# A nanobody against SqdX, one variant at a time

The surface that this nanobody covers on SqdX, a protein from an unclassified Faecalibacterium, is mostly helical. It runs along a helix near the start of the chain, crosses a short loop and takes in parts of neighboring helices, mixing charged side chains with aromatic and aliphatic ones. All structures and binding outcomes described here are computational predictions, and none has been measured.

Target sequence, possibly one domain of the protein: MTVEDRQKCRAALWHWKLIERQTDPRNLSWAQALRRTAAYYERRDPIRAGILKERYRRHRTEEQVLEELHIGRTTYQKANTDLMSTLAVYAAQEGAL

Starting nanobody: QVQLVESGGGLVQAGGSLRLSCAASGSTLSIDYMGWYRQAPGKQRDFLAVIVNGSLTFYADSVKGRFTISRDNAKNTAYLQMNSLKVEDTAVYYCAAVLEGDSMTEYWGQGTQVTVSS

Predicted structure:
Amino acid sequence: MTVEDRQKCRAALWHWKLIERQTDPRNLSWAQALRRTAAYYERRDPIRAGILKERYRRHRTEEQVLEELHIGRTTYQKANTDLMSTLAVYAAQEGAL
Amino acid sequence: QVQLVESGGGLVQAGGSLRLSCAASGSTLSIDYMGWYRQAPGKQRDFLAVIVNGSLTFYADSVKGRFTISRDNAKNTAYLQMNSLKVEDTAVYYCAAVLEGDSMTEYWGQGTQVTVSS
């Protein structure tokens, strides 16, 4: 995953609630990629699903997320890397990347 | 430390245009993305637009087709071109930036007032 792709995925995650409400064709591919990313983790990984919810949908601070999920910073950082990689794969499949 | 300074606000008639600028400064800057928000009195701060790496943009539906975000990476400056302004666009406009390597820590400007009269 390139630096540029990672930057786009971070921006898409942070603006997830906005992107999912948009009808702009440029956002539809990102909205679908985000939806697929969430669906992938929903039943497989409560830590990554929790980060998607608490960090990227609710915009809680990183400290609040660490406390809520009972995880350390290293686990959180690895989970974010995995979220970015998964989103990048789906975004490429949807034509957003 | 990063400082953001917005400029270009003012009074404009409905149907008119304004161009906002946001200059980011600091000793060493590696900005991941920059964005524009606004806040009308008594309302929550609303997202308008974001630009990533000079090429990827997202817009709120309320401003799609009327506002254009752009960025000069060499100057660490973001711009918001606002066309076909409406009275409903009256607000304080804020610039935000996220630095590369930061865990979504947003830096905010002081805001610039835009007032659209009919």

Residues are numbered sequentially along each chain, not by an antibody convention. In the starting model, the binder's CDR1 lies against target Q7, R10 and A11. CDR2 spreads from target E4 to W30, CDR3 meets target R10, W14 and R55, and framework residues reach target L18 and the loop from Q22 to D24. All mutations are in the binder. Each variant is compared with the parent sequence, meaning the best design up to that point.

1. Should the binder carry D32E/S103P, its affinity for the target is predicted to fall. In the parent sequence, D32 of CDR1 hydrogen-bonds to target Q7 and forms a salt bridge with target R10, while the backbone of S103 in CDR3 hydrogen-bonds to target R55. Glutamate keeps the charge but carries it farther out, and proline restricts the backbone and removes its amide hydrogen. Either could disturb these bonds, but the variant yields no reliable model of the complex and the two effects cannot be separated. The parent sequence stays.

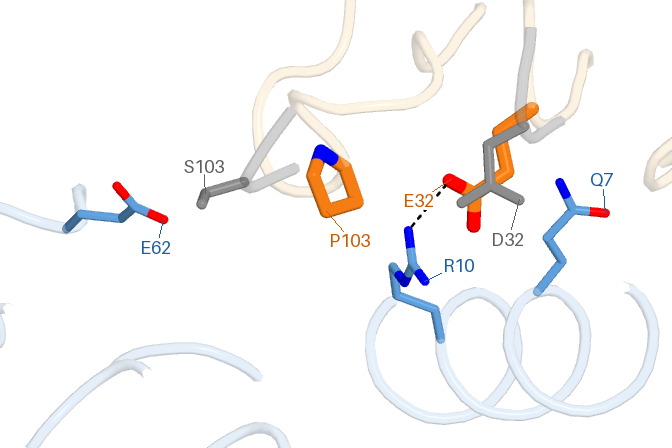
D32E/S103P is shown with target Q7, R10 and E62, with old side chains in gray, new ones in orange and target residues in blue. In every panel, a dashed line is a polar contact in that particular model; some don't hold up in repeat predictions, and the text doesn't count them.

2. N53T is predicted to be roughly neutral for binding. This CDR2 position rests against target E4 whether it holds asparagine or threonine, so one small polar residue seems able to stand in for the other. Elsewhere, binder F58 loses contact with target A11 and A12, and binder Y59 with target R26, at little apparent cost. With no clear gain, N53 is retained.

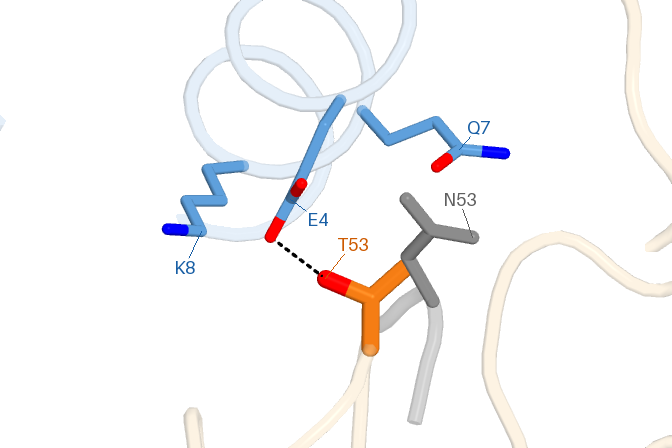
N53T is shown with target E4, Q7 and K8.

3. In terms of predicted binding, F58R/D102E makes the binder inferior to the parent sequence. F58 of CDR2 lies on a nonpolar patch formed by target A11, A12, I19 and W30, whereas D102 of CDR3 only grazes target R10. Placing a charged guanidinium group on that patch is a plausible source of the loss. However, the variant has no dependable bound structure, and the longer acid at position 102 may also contribute. Neither mutation is kept.

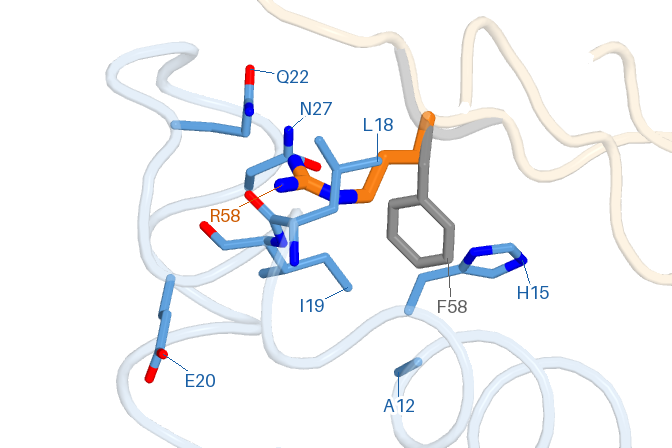
F58R is shown with the variant laid onto the earlier design's pose, near target residues including A12, H15, L18 and I19.

4. In the S55R variant, the modelled interaction with the target is weakened. Binder S55, in CDR2, makes only glancing contact with target K8. Arginine would bring bulk and a positive charge close to that lysine, and either might be unwelcome. No convincing placement of the binder emerges to distinguish these possibilities, and serine stays.

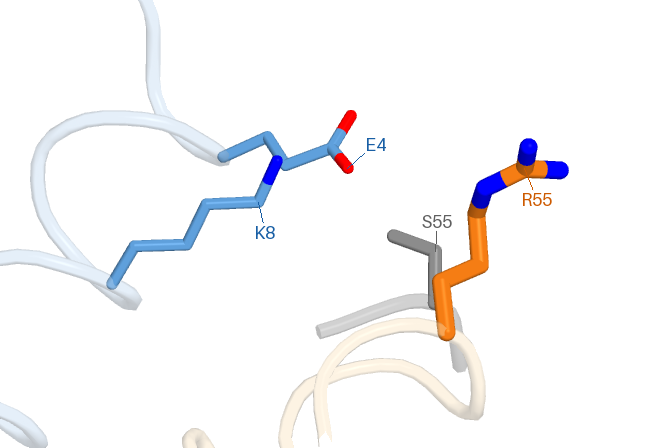
S55R is shown with target E4 and K8.

5. S55M is expected to give a looser binder than the parent sequence. Once again, the light contact between serine and target K8 gives way to a complex that cannot be modelled with confidence. Methionine is uncharged, so repulsion cannot account for both results at this position. A common explanation would be that long side chains fit poorly here, or that serine helps the CDR2 turn keep its shape. The mutation is dropped.

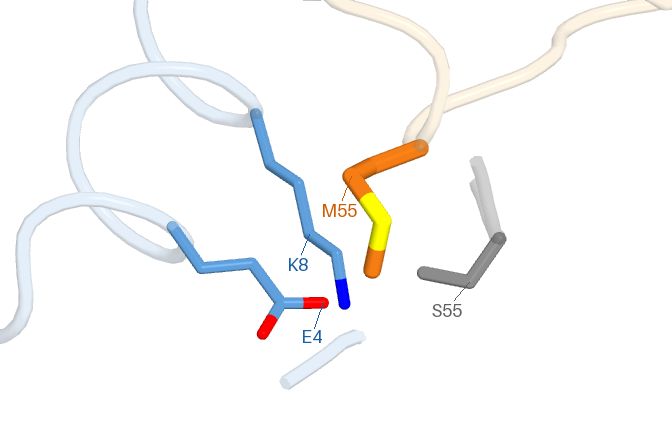
S55M is shown with target E4 and K8.

6. Should the binder carry Y59I, its computed affinity for the target rises. The tyrosine, at the end of CDR2, lies against target R26, while the isoleucine merely brushes target Q22 and N27. That local exchange does not explain the gain. New hydrogen bonds appear elsewhere, from binder framework residue Y37 to target H15 and from the backbone of binder S103 to target R10, suggesting that the smaller side chain lets the nanobody settle a little differently. Y59I enters the parent sequence.

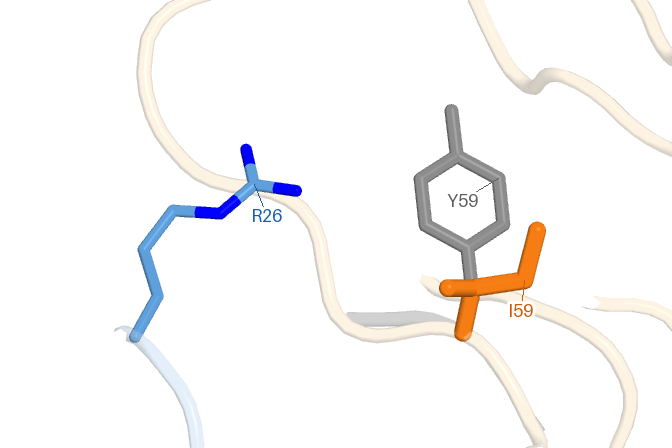
Y59I is shown with target R26.

7. L56W/M104I is predicted to be favorable for binding. In CDR2, tryptophan keeps the leucine's contacts with target K8 and W30, and offers a broader surface to the lysine's aliphatic chain and the target's indole. In CDR3, methionine touches target R10 and W14, whereas isoleucine lies against target W14 and Y56 and makes a backbone hydrogen bond to target R55. Binder Y33 gains contact with target R10, and binder F58 shifts from target A11, A12 and W30 toward L18 and Q22. Both mutations put nonpolar side chains beside aromatic ones, but this variant cannot apportion the credit. Both are carried forward.

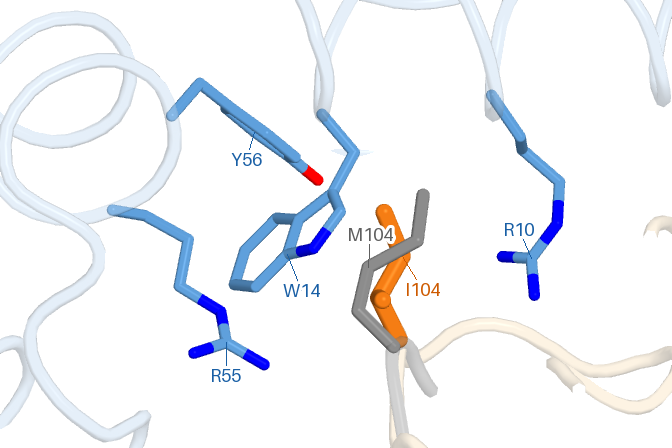
M104I is shown with target R10, W14, R55 and Y56.

8. In terms of binding the target, Y33R is predicted to leave the binder far inferior to the parent sequence. The tyrosine of CDR1 lies across target R10, A11 and H15. Arginine keeps only the A11 contact and sets its positive charge near R10. The binder also loses the hydrogen bond from Y37 to target H15, along with salt bridges that the parent sequence makes from D32 to target R6 and from K64 to target D24. Repulsion and the loss of a flat ring probably outweigh the small gains in CDR2 contact. The mutation is discarded.

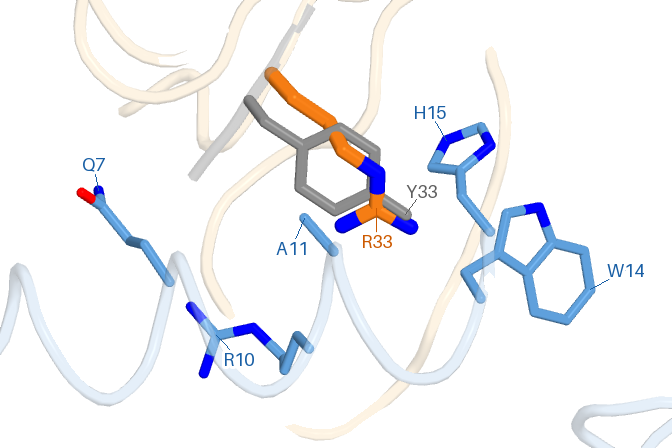
Y33R is shown with target Q7, R10, A11, W14 and H15.

9. In the I31R variant, the computed interaction with the target is greatly weakened. The isoleucine, in CDR1, scarcely reaches target Q7, and the arginine actually gains a backbone hydrogen bond to it. The neighboring binder residue D32, however, loses its own hold on Q7 and its salt bridge with target R6. A new hydrogen bond from binder D61 to target T23 does not make up for this. The mutation appears to unsettle a more valuable neighbor, perhaps by adding positive charge beside an already basic surface. I31 stays.

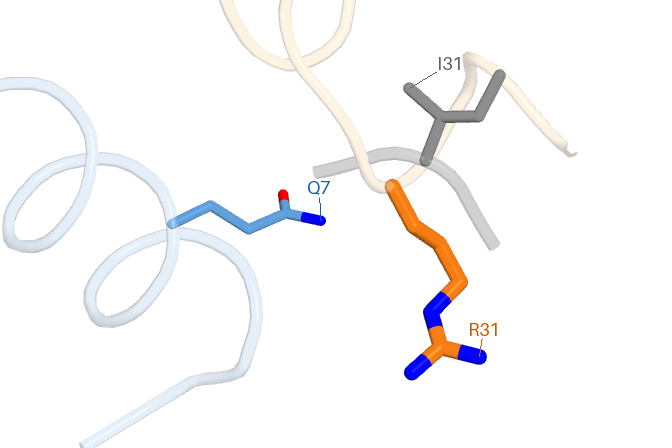
I31R is shown with target Q7.

10. N53R/S103A is expected to give a much looser binder than the parent sequence. At this stage, binder N53 sits at the fringe of target E4 and Q7, while binder S103 hydrogen-bonds to target E62 and, through its backbone, to target R10. Alanine lacks the hydroxyl that can bond to a glutamate, and arginine is much larger than either residue so far accommodated at position 53. With no trustworthy model of this complex, the loss cannot be assigned to one or the other. Neither is adopted.

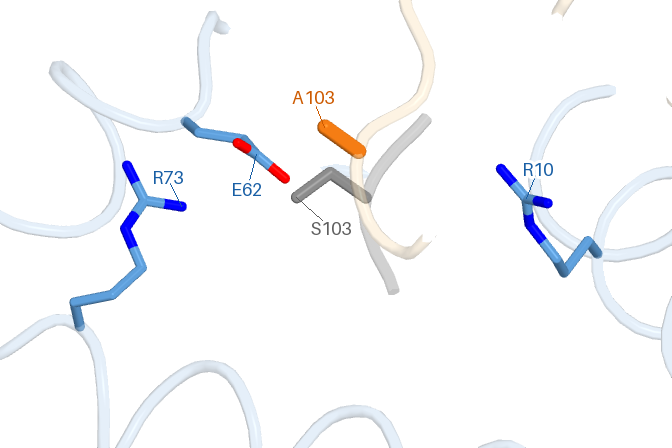
S103A is shown with target R10, E62 and R73.

11. Should the binder carry L99T, its affinity for the target is expected to fall. This CDR3 residue hydrogen-bonds to target R10 through its backbone, and threonine preserves that bond. The losses lie nearby: binder D32 and G101 both let go of target R6, and binder Y33 no longer rests on target R10, although binder W56 gains contact with target A11. The leucine side chain may therefore act indirectly, supporting the arrangement of CDR3 and CDR1. It is retained.

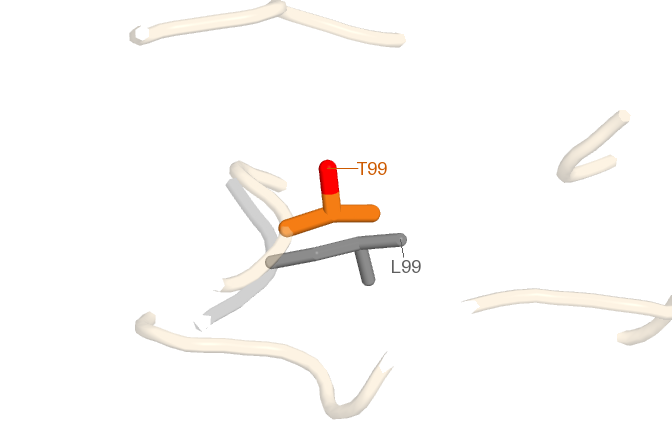
L99T is shown with no target residue close enough to be drawn.

12. D32E/F58R is predicted to be strongly unfavorable for binding. In the parent sequence, binder D32 bridges to target R6 and R10 and hydrogen-bonds to target Q7, while binder F58 lies against target L18, I19, Q22 and N27. The variant cannot be placed on the target with any certainty. It may both misplace a carboxylate and put a charge against nonpolar side chains. Each mutation has already appeared in a weaker variant, but neither has been tried alone, so their individual costs remain unknown. The parent sequence is unchanged.

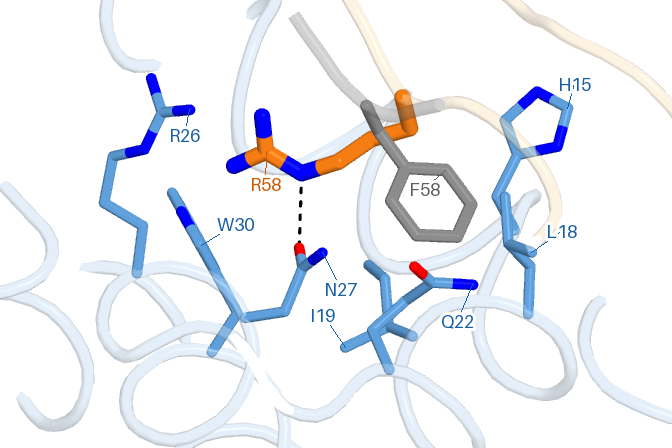
F58R is shown with target residues including L18, I19, Q22 and N27.

13. In terms of modelled binding, L99Q makes the binder far inferior to the parent sequence. Unlike threonine, glutamine loses the backbone hydrogen bond to target R10 and is left with a marginal contact. Binder D32 parts from target R6 and loses its hydrogen bond to Q7, and binder Y33 again slips off target R10. Both polar replacements thus disturb CDR1, which supports the inference that a nonpolar side chain at position 99 helps organize the two loops. Leucine stays.

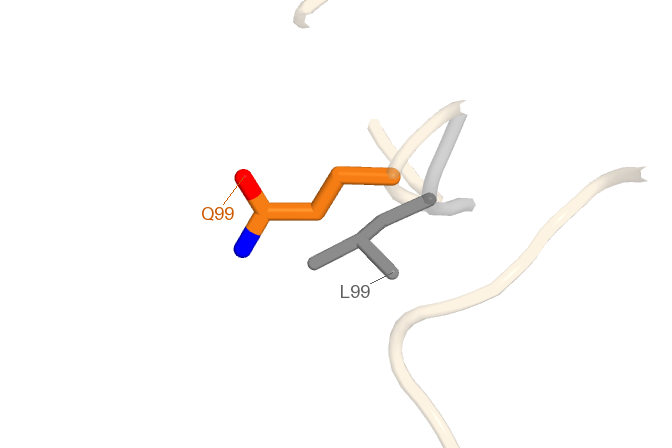
L99Q is shown with no target residue near enough to appear.

14. In the I104V variant, the predicted interaction with the target is weakened. Valine keeps the isoleucine's contact with target W14 and its backbone hydrogen bond to target R55 but, being one carbon shorter, no longer reaches target Y56. Binder D32 also loses its hydrogen bond to target Q7. New contacts from binder W56 to target A11 and from binder S103 to target E62 do not compensate. The larger side chain probably fills the space beside W14 better, and I104 is kept.

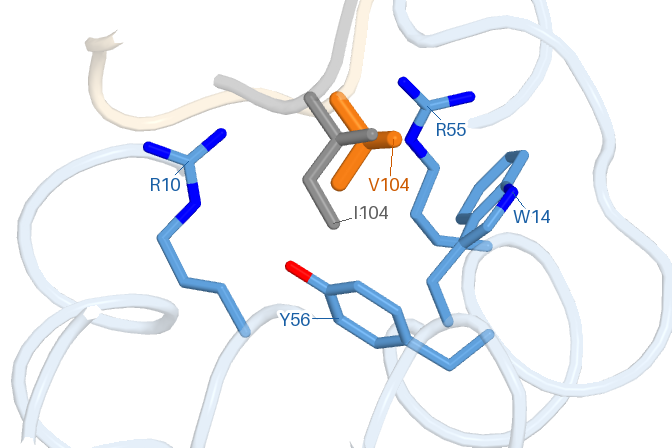
I104V is shown with target R10, W14, R55 and Y56.

15. Y33F is expected to give a tighter binder than the parent sequence. Phenylalanine keeps the tyrosine's contacts with target R10, A11 and H15 and adds target W14, while binder W56 picks up target A11. Removing the hydroxyl may let the ring sit more snugly against the helix, still without the charge that arginine introduced. The gain comes despite the loss of the salt bridge from binder D32 to target R6 and the contact from binder I104 to target Y56, so neither seems indispensable. Y33F joins the parent sequence.

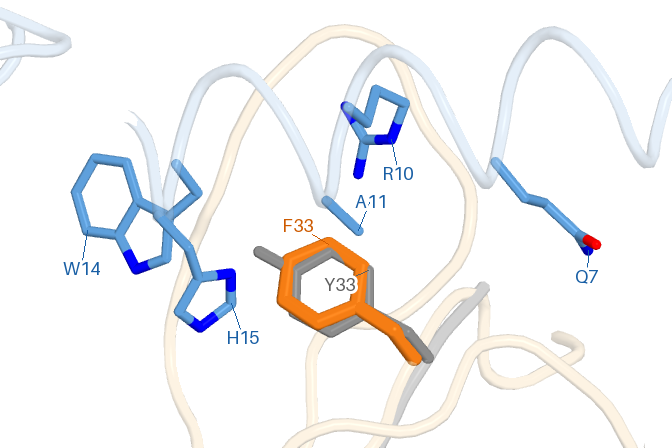
Y33F is shown with target Q7, R10, A11, W14 and H15.

16. Should the binder carry D32W, its computed affinity for the target falls sharply. Tryptophan lies against target R6, Q7 and R10, but gives up the aspartate's hydrogen bond to Q7 and salt bridge with R10. The binder also loses the backbone hydrogen bonds from L99 to target R10 and from G101 to target R6, as well as the bond from Y37 to target H15. A bulky neutral ring appears to be a poor substitute for a compact carboxylate among these arginines, and it may crowd CDR3 away from them. D32 is retained.

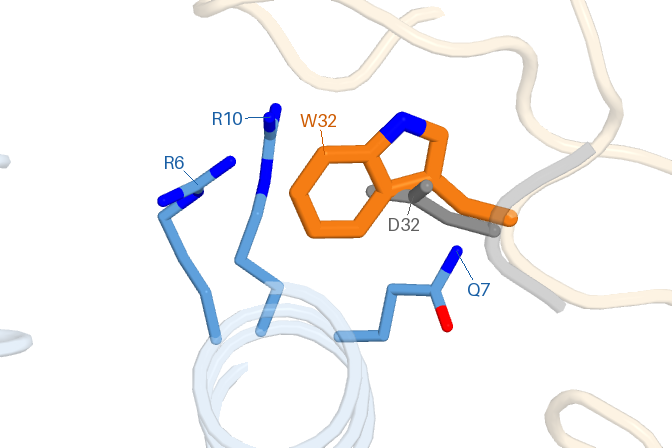
D32W is shown with target R6, Q7 and R10.

The best design is variant 15, which differs from the start by Y33F/L56W/Y59I/M104I. It is predicted to bind far better than the starting nanobody, and its interface is modelled with confidence.

Final nanobody: QVQLVESGGGLVQAGGSLRLSCAASGSTLSIDFMGWYRQAPGKQRDFLAVIVNGSWTFIADSVKGRFTISRDNAKNTAYLQMNSLKVEDTAVYYCAAVLEGDSITEYWGQGTQVTVSS

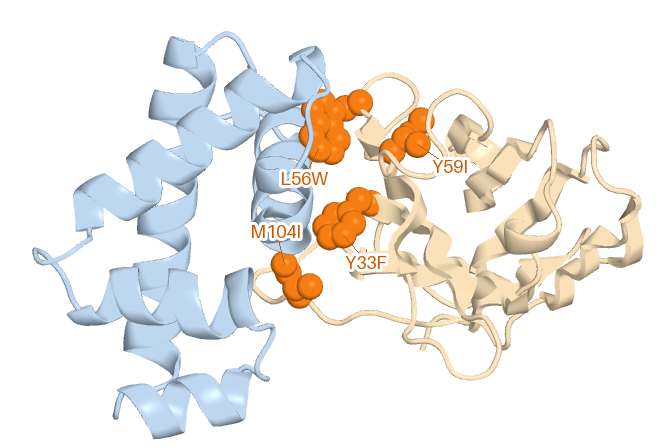
The whole final complex is shown with the target in pale blue, the binder in pale orange and the side chains that differ from the start as orange spheres.

Around target R6, Q7 and R10, the predictions favor acidic groups and backbone hydrogen bonds. Binder D32 supplies a short carboxylate for Q7 and R10, D102 pairs with R6, and the backbones of L99, G101 and S103 engage the arginines. Leucine is preferred to the polar residues tried at position 99, apparently as structural support. Additional modelled hydrogen bonds join binder Y37, N53, S103 and E106 to target H15, E4, E62 and W14, respectively, and binder K64 forms a salt bridge with target D24.

Over the rest of the helical face, the predictions favor well-fitted nonpolar side chains. These are phenylalanine at binder position 33 against target R10, A11, W14 and H15, and isoleucine rather than valine at 104 beside target W14. Isoleucine is also preferred to tyrosine at 59, though it makes little contact. Tryptophan at 56 against target K8 and W30, and phenylalanine at 58 against target I19, fit the same pattern, although neither is tested in isolation.

The predictions argue against arginine at binder positions 31 and 33, long side chains at 55, tryptophan at 32, and threonine or glutamine at 99. D32E, N53R, F58R, D102E, S103P and S103A also warrant caution, on the weaker evidence of paired mutations.